The site on ubiquitin-conjugating enzyme E2 C poses a problem of mixed chemistry. A helix and a neighbouring sheet expose methionine, valine and phenylalanine side chains, with acidic and basic residues close around them. A binder has to cover the nonpolar surface while accommodating the charges at its rim.

The binder here is a nanobody, numbered sequentially along its chain rather than by an antibody scheme. None of these designs has been made or tested, so all structures and binding outcomes are predictions.

Target sequence: MASQNRDPAAASVAAARKGAEPSRGAARGPVGKRLQQELMTLVMSGDKGISAFPESDNLFKWVGTIHGAAGTVYEDLRYKLSLEFPSGYPYNAPTVKFLTPCYHPNVDTQGNICLDILKNKWSALYDVRTILLSIQSLLGEPNTDSPLNTHAAELWKNPTAFKKYLQETYSKQVSSQDP

Starting nanobody: QVQLVESGGGLVQAGGSLRLSCAVSGRTDGLAYMGWFRQAPGKEREFVAGIFWRSGSPYVADSAKGRFTISRDNAKNSVYLQMDSLKPEDTALYYCAAIDKRRTSSGRSYKDLVYWGQGTQVTVSS

Computed backbone of the complex, before any changes:
Amino acid sequence: MASQNRDPAAASVAAARKGAEPSRGAARGPVGKRLQQELMTLVMSGDKGISAFPESDNLFKWVGTIHGAAGTVYEDLRYKLSLEFPSGYPYNAPTVKFLTPCYHPNVDTQGNICLDILKNKWSALYDVRTILLSIQSLLGEPNTDSPLNTHAAELWKNPTAFKKYLQETYSKQVSSQDP
Amino acid sequence: QVQLVESGGGLVQAGGSLRLSCAVSGRTDGLAYMGWFRQAPGKEREFVAGIFWRSGSPYVADSAKGRFTISRDNAKNSVYLQMDSLKPEDTALYYCAAIDKRRTSSGRSYKDLVYWGQGTQVTVSS
């Protein structure tokens, strides 16, 4: 019974149906119940530097927050993300993007994130907590071999210069939006 | 900024009912969600029921489904947990909790976003 987290046939059917965002009535169905349980997992776990909450009480669209971990160049920086859950969740991965501009080797200027668990290594056993922790970890440990932002990947080789540029771009792009 | 005061706990026989109340004071315009959690001695705190503040959409944990009902009264700024068909395993300290979305801009975790009440004891005797 170890095949439950990645049934290709179920994923194929779910993918064919993911073109429509679920209505509020669907919040009482299995996907909505699962997402409510994931919210409570976040509330109860208390993991440092992450949180997320449904936007406008819509369980299928959340705003997440990640603080950069202590000891990384992202320390004290704060990022908002959007998480959009398809009707085929959890067999289909959510769409996760940075809303706060993020200078990082694996993040592009539109906020798209290159992270395998959001794409071809997605598992139905993953949840919002896992996603946020994984992205927080990615901030401090980028994959510089296949970057979305080659400027950031090259500058990563010089941590002092990276931190200076990161702080300057964050100040210009972000600080006026969040007190 | 938000303060929560629980009431309505007590001693009740198995099969009985109790109604818990949580009075909400302070600024409620950032309030997004309220819930009831419980903690039995030696156990971790667990979710019981919650309600989205704006929509009033309720959610009840599987262990309490069909027995507990959560509701809110906007006029009294209160959230209620109606507990029916109580069992000895429902014995716990019950906490009201609120999530304030204005704190999400400064919070590092849910510990920073959640206001907790002091708790009200529910004891179900056999």

At the start, the binder's Tyr33 (CDR1), Phe52 (CDR2), and Ile99 and Lys101 (CDR3) surround the target's Phe53, while framework residues Phe37 and Phe47 lie against the target's Met40. Each design edits the incumbent, the best binder so far, and is compared with it.

## Design 1: Pro58, Lys101 and Lys111

In the variant with Pro58→Ala in CDR2 and Lys101→Leu and Lys111→Val in CDR3, predicted recognition of the target is better. Proline makes no steady contact, whereas Ala58 forms a backbone hydrogen bond to the target's Arg28. Leu101 packs against the target's Phe53 as lysine does, but without bringing a charge to the ring. Lys111 only grazes the target's Gly46, and valine has no steady partner in this model.

The pose also shifts: the binder's Ile99 and Trp116 reach the target's Val43, while CDR3 gives up several backbone hydrogen bonds. No single edit can take the credit, and all three are carried forward.

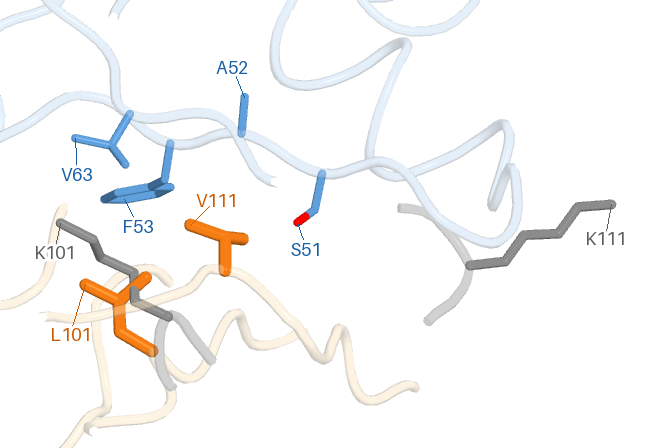
Lys111→Val and Lys101→Leu near the target's Ser51, Ala52, Phe53 and Val63, with the old binder laid onto the new pose, old side chains gray, new ones orange and target residues blue. In every panel, a dashed line is a polar contact in that particular model; the text counts only contacts that most of the models share.

## Design 2: Leu113

With Leu113→Glu in place in CDR3, the target is predicted to be engaged better than by the incumbent. Neither side chain makes steady contact with it. Along the loop, however, the binder's Arg108 leaves the target's Asp178 for a salt bridge with Glu55 and packing against Leu99, at the price of approaching the like-charged Lys61. The benefit may be indirect, through the loop's position. Glu113 stays.

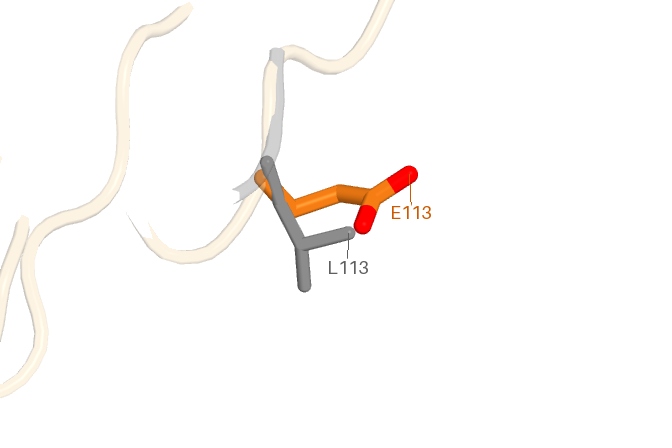
Leu113→Glu, with the old binder laid onto the new pose and no target residue close enough to draw.

## Design 3: Ser109

With the incumbent as the baseline, Ser109→Asp in CDR3 greatly raises predicted affinity. Both residues merely brush the target's Val63, so direct contact does not explain the gain. The neighbours change instead: Arg108 adds packing against the target's Glu55 and a backbone hydrogen bond to its Lys80, and Tyr110 settles onto its Thr65. Thr104 loses a hydrogen bond to the target's Asp178.

Aspartate may steady the loop, or offset positive charge beside a sheet bearing lysines and arginine. This design becomes the incumbent.

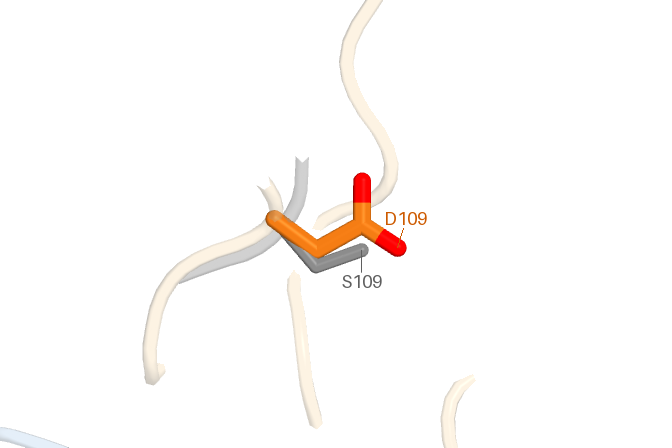
Ser109→Asp, with no target residue close enough to draw.

## Design 4: Ser55

In the Ser55→Arg variant, predicted recognition is intact. This CDR2 serine packs against the target's Asp57 and hydrogen-bonds to it through both backbone and side chain. Arginine keeps the packing and backbone bond, but reaches the backbone of the target's Ser56 and forms no salt bridge. The binder's Tyr33 also loses its hydrogen bond to the target's Gln36. With no net gain, serine stays.

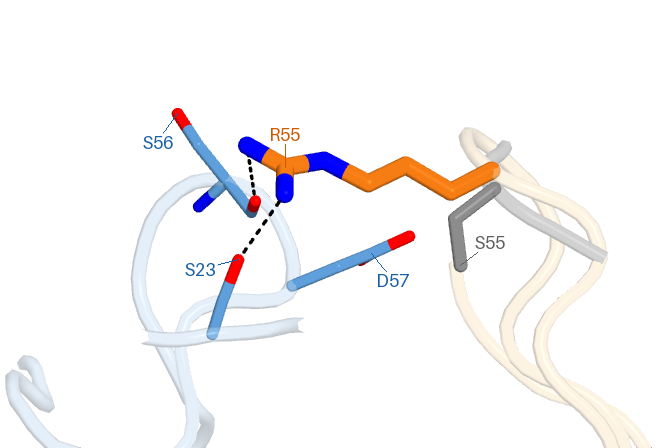
Ser55→Arg beside the target's Ser23, Ser56 and Asp57.

## Design 5: Leu101

With Leu101→Glu in place, modelled engagement is far worse than the incumbent's. Leucine rests on the target's Phe53, while glutamate finds no steady contact. CDR2 loosens too, with Phe52 leaving the target's Leu39.

Lysine also packs here in the starting design, so charge need not prevent contact. Its long hydrocarbon stem can probably lie on an aromatic ring, whereas a shorter side chain ending in a carboxylate prefers water. Leucine stays.

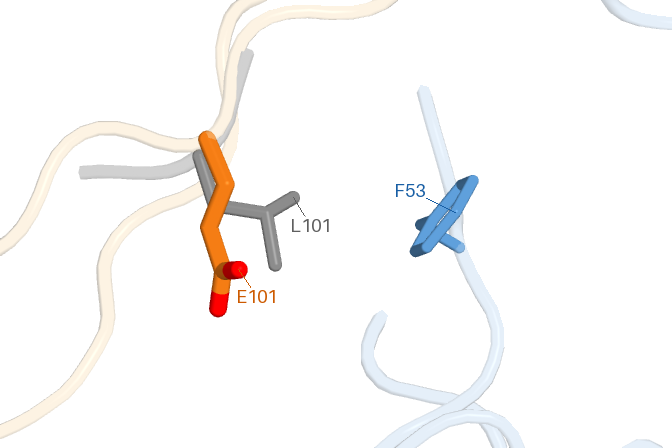
Leu101→Glu next to the target's Phe53.

## Design 6: Tyr33, Ser55 and Tyr59

Against the incumbent, Tyr33→Met, Ser55→Asp and Tyr59→Trp together lower predicted affinity sharply. No reliable pose emerges, so only the old contacts can be read. Tyr33 covers the target's Met40 and Phe53 and hydrogen-bonds to its Gln36. Ser55 binds the target's Asp57, and Tyr59 lies across its Arg28, Gln36 and Leu59.

Losing a ring, placing acid beside acid and enlarging another ring could each be costly, but their effects cannot be separated. None is kept.

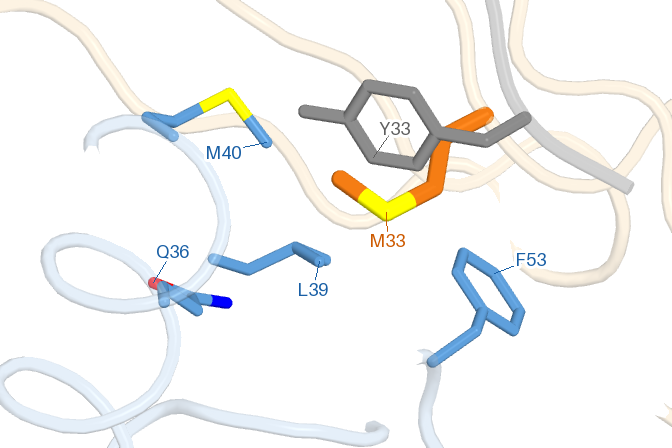
Tyr33→Met among the target's Gln36, Leu39, Met40 and Phe53.

## Design 7: Tyr59

In the Tyr59→Lys variant, predicted recognition is far poorer. This CDR2 tyrosine packs against the target's Arg28, Gln36 and Leu59 and hydrogen-bonds to the backbone of its Ala27. Lysine keeps only the Gln36 contact, and the binder's Ala58 loses its bond to Arg28. A narrow, flexible chain probably cannot replace the broad ring, and its positive charge is a poor match for the nearby arginine. The edit is dropped.

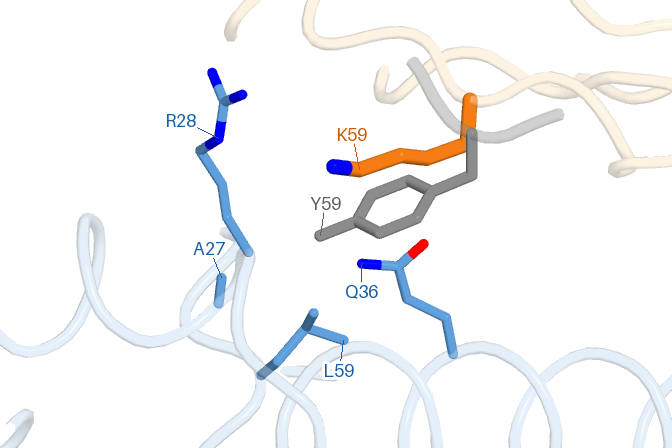
Tyr59→Lys near the target's Ala27, Arg28, Gln36 and Leu59.

## Design 8: Tyr33, Phe52 and Tyr110

With Tyr33→Phe, Phe52→Leu and Tyr110→Met in place, predicted engagement is far worse, and the model cannot place the binder with confidence. The first edit removes the hydroxyl available to the target's Gln36. The second shrinks a ring that spans the target's Leu39, Phe53, Pro54 and Asp57. The third removes a ring that rests on its Thr65, Lys80 and Pro179, along with a hydrogen bond to Arg78. The losses may add up, but no one edit can be blamed. The incumbent stands.

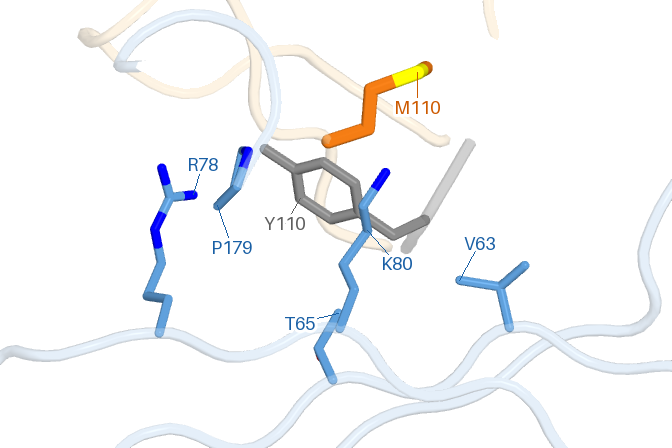
Tyr110→Met, with the variant laid onto the earlier pose near the target's Val63, Thr65, Arg78, Lys80 and Pro179.

## Design 9: Ile99

Relative to the incumbent, Ile99→Phe greatly lowers predicted affinity. Both side chains pack on the target's Val43 and Phe53, so the local partners do not explain the drop. Elsewhere, the binder's Phe47 leaves the target's Gln36, Phe52 leaves its Leu39, and Ala58 lets go of its Arg28. The larger ring may act as a wedge, suggesting that fit matters here as well as hydrophobicity. Isoleucine stays.

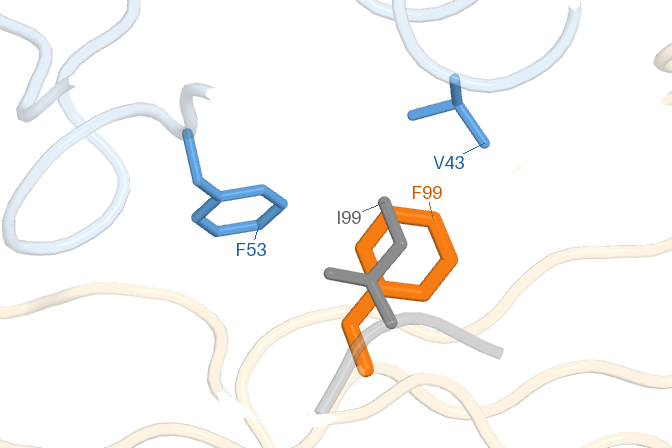
Ile99→Phe beside the target's Val43 and Phe53.

## Design 10: Ser57

In the Ser57→Ile variant, recognition is predicted to be about the same. This CDR2 serine only skims the target's Arg28, and isoleucine makes no steady contact. The binder's Ala58 and Tyr59 both lose their hold on Arg28 without evident cost, which cautions against blaming other declines on those contacts alone. The edit is not adopted.

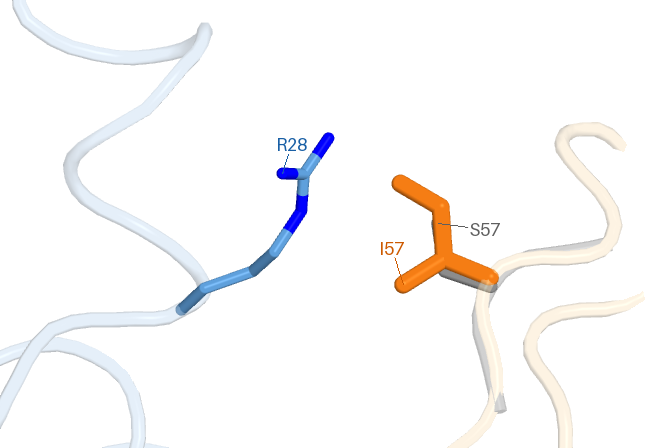
Ser57→Ile near the target's Arg28.

## Design 11: Tyr59

With Tyr59→Phe in place, the target is predicted to be engaged as well as by the incumbent. The hydrogen bond to the backbone of the target's Ala27 disappears, but packing on its Arg28, Gln36 and Leu59 survives. Read alongside the lysine variant, this suggests that the ring does the work and the hydroxyl is dispensable. Tyrosine stays, since nothing is gained.

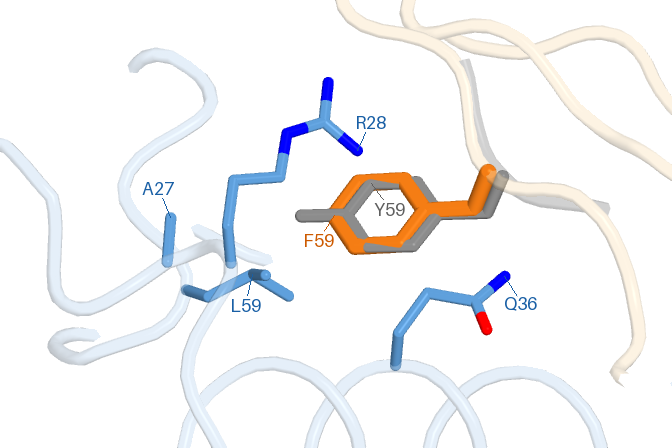
Tyr59→Phe near the target's Ala27, Arg28, Gln36 and Leu59.

## Design 12: Thr104

Thr104→His in CDR3 keeps predicted affinity at the incumbent's baseline. Threonine packs on the target's Asp178. Histidine keeps that contact, reaches the target's Lys80 and hydrogen-bonds to the backbone of its Asp178 and Pro179. Meanwhile the binder's Ser106 loses its bonds to Asp178, and Arg108 its packing on the target's Glu55. Gains and losses seem to cancel, and threonine stays.

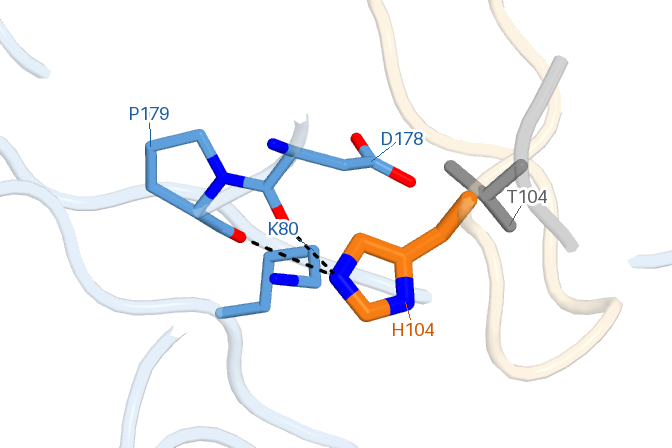
Thr104→His beside the target's Lys80, Asp178 and Pro179.

## Design 13: Tyr33, Ala58 and Arg108

In the variant with Tyr33→Val, Ala58→Gly and Arg108→Asn, predicted recognition is far poorer, with no trustworthy pose to inspect. Valine is probably too short to bridge the target's Met40 and Phe53. Glycine may loosen the backbone that binds the target's Arg28, and asparagine cannot reproduce arginine's salt bridge to its Glu55. Which change matters most is unresolved, and all are discarded.

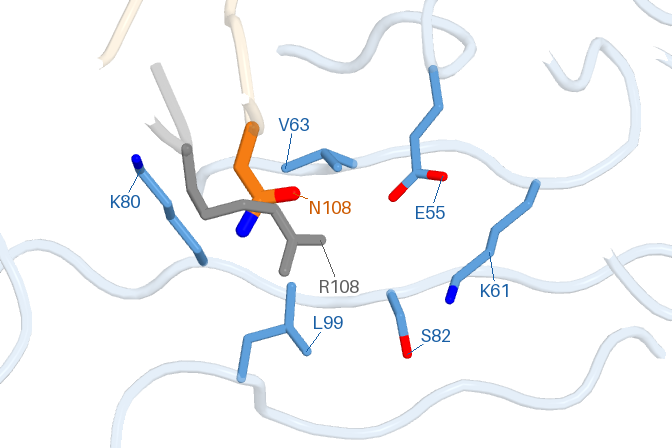
Arg108→Asn near the target's Glu55, Lys61, Val63, Lys80, Ser82 and Leu99.

## Design 14: Tyr110

With Tyr110→Asn in place, modelled engagement is worse than the incumbent's. Tyrosine covers the target's Thr65, Lys80 and Pro179 and hydrogen-bonds to its Arg78. Asparagine only grazes Thr65 and Lys80. The binder's Thr104 and Ser106 gain hydrogen bonds to Lys80, but these apparently cannot replace the lost packing. Tyrosine stays.

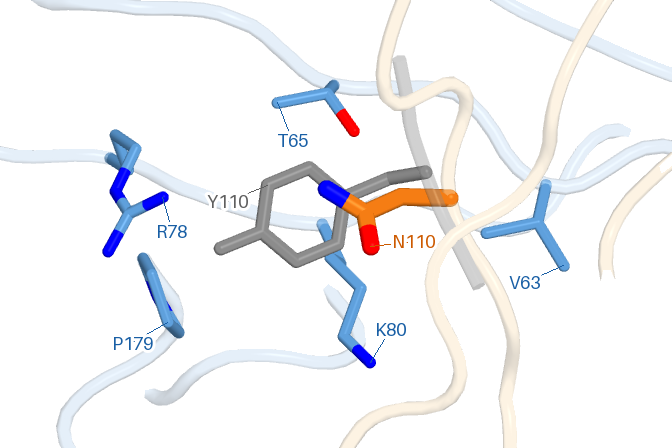
Tyr110→Asn near the target's Val63, Thr65, Arg78, Lys80 and Pro179.

## Design 15: Ser55, Arg108 and Tyr110

With the incumbent as the baseline, Ser55→Arg, Arg108→Gln and Tyr110→Ile together leave predicted affinity about level. Arg55 keeps the backbone bond and packing with the target's Asp57. Gln108 gives up the salt bridge to the target's Glu55 but escapes its Lys61, packing on its Val63, Lys80 and Leu99 and hydrogen-bonding to Lys80. Ile110, unlike asparagine, still packs on the target's Thr65 and Lys80.

Nonpolar bulk may therefore be enough at position 110, although the edits could be compensating for one another. The incumbent is retained.

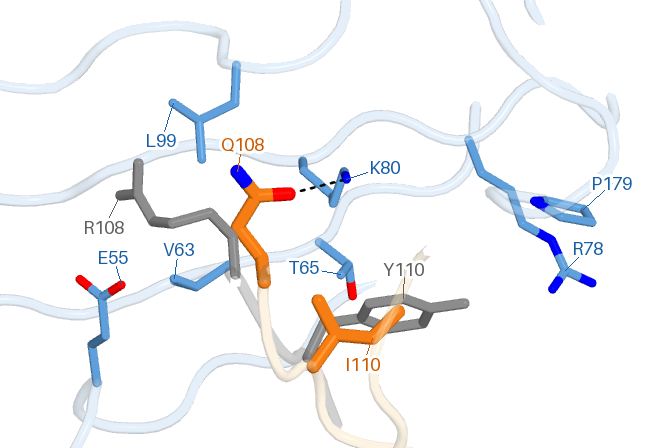
Arg108→Gln and Tyr110→Ile among the target's Glu55, Val63, Thr65, Arg78, Lys80, Leu99 and Pro179.

## The final design

The overall best is design 3, which carries Pro58→Ala, Lys101→Leu, Ser109→Asp, Lys111→Val and Leu113→Glu. It is predicted to bind far better than the starting nanobody, with a confidently modelled interface in which Val111 now packs on the target's Ser51 and Ala52.

Final sequence: QVQLVESGGGLVQAGGSLRLSCAVSGRTDGLAYMGWFRQAPGKEREFVAGIFWRSGSAYVADSAKGRFTISRDNAKNSVYLQMDSLKPEDTALYYCAAIDLRRTSSGRDYVDEVYWGQGTQVTVSS

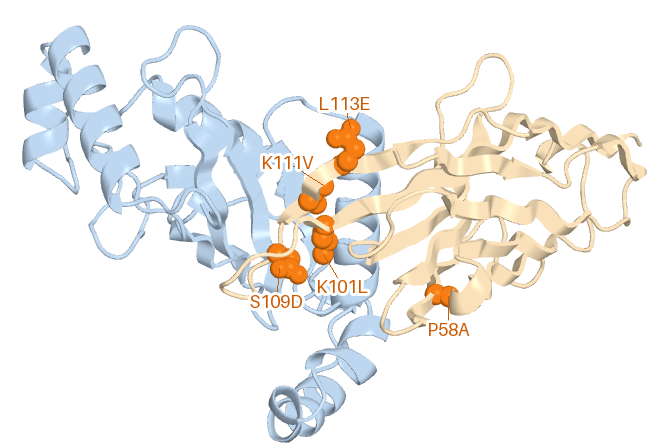
The whole final complex, with the target pale blue, the binder pale orange and side chains that differ from the start as orange spheres.

## What this target wants

The predictions favor a close-fitting nonpolar cover over the target's Met40, Val43 and Phe53. On the binder, that means isoleucine at 99, leucine at 101 and the aromatic residues at 33, 37, 47 and 52. The case for those aromatics is less direct: Tyr33 and Phe52 change only alongside other edits, and Phe37 and Phe47 are never varied.

Around this core, the models favor a tyrosine or phenylalanine ring at binder position 59 and a substantial packing side chain at 110. Acidic residues at 109 and 113 help, apparently indirectly. Positions 55, 57 and 104 tolerate the single substitutions tried, and the Arg108 salt bridge can be traded away in at least one combination.

The predictions argue against a carboxylate at 101, a bulky ring at 99, lysine at 59, a small polar residue at 110, and altering several aromatic contacts at once.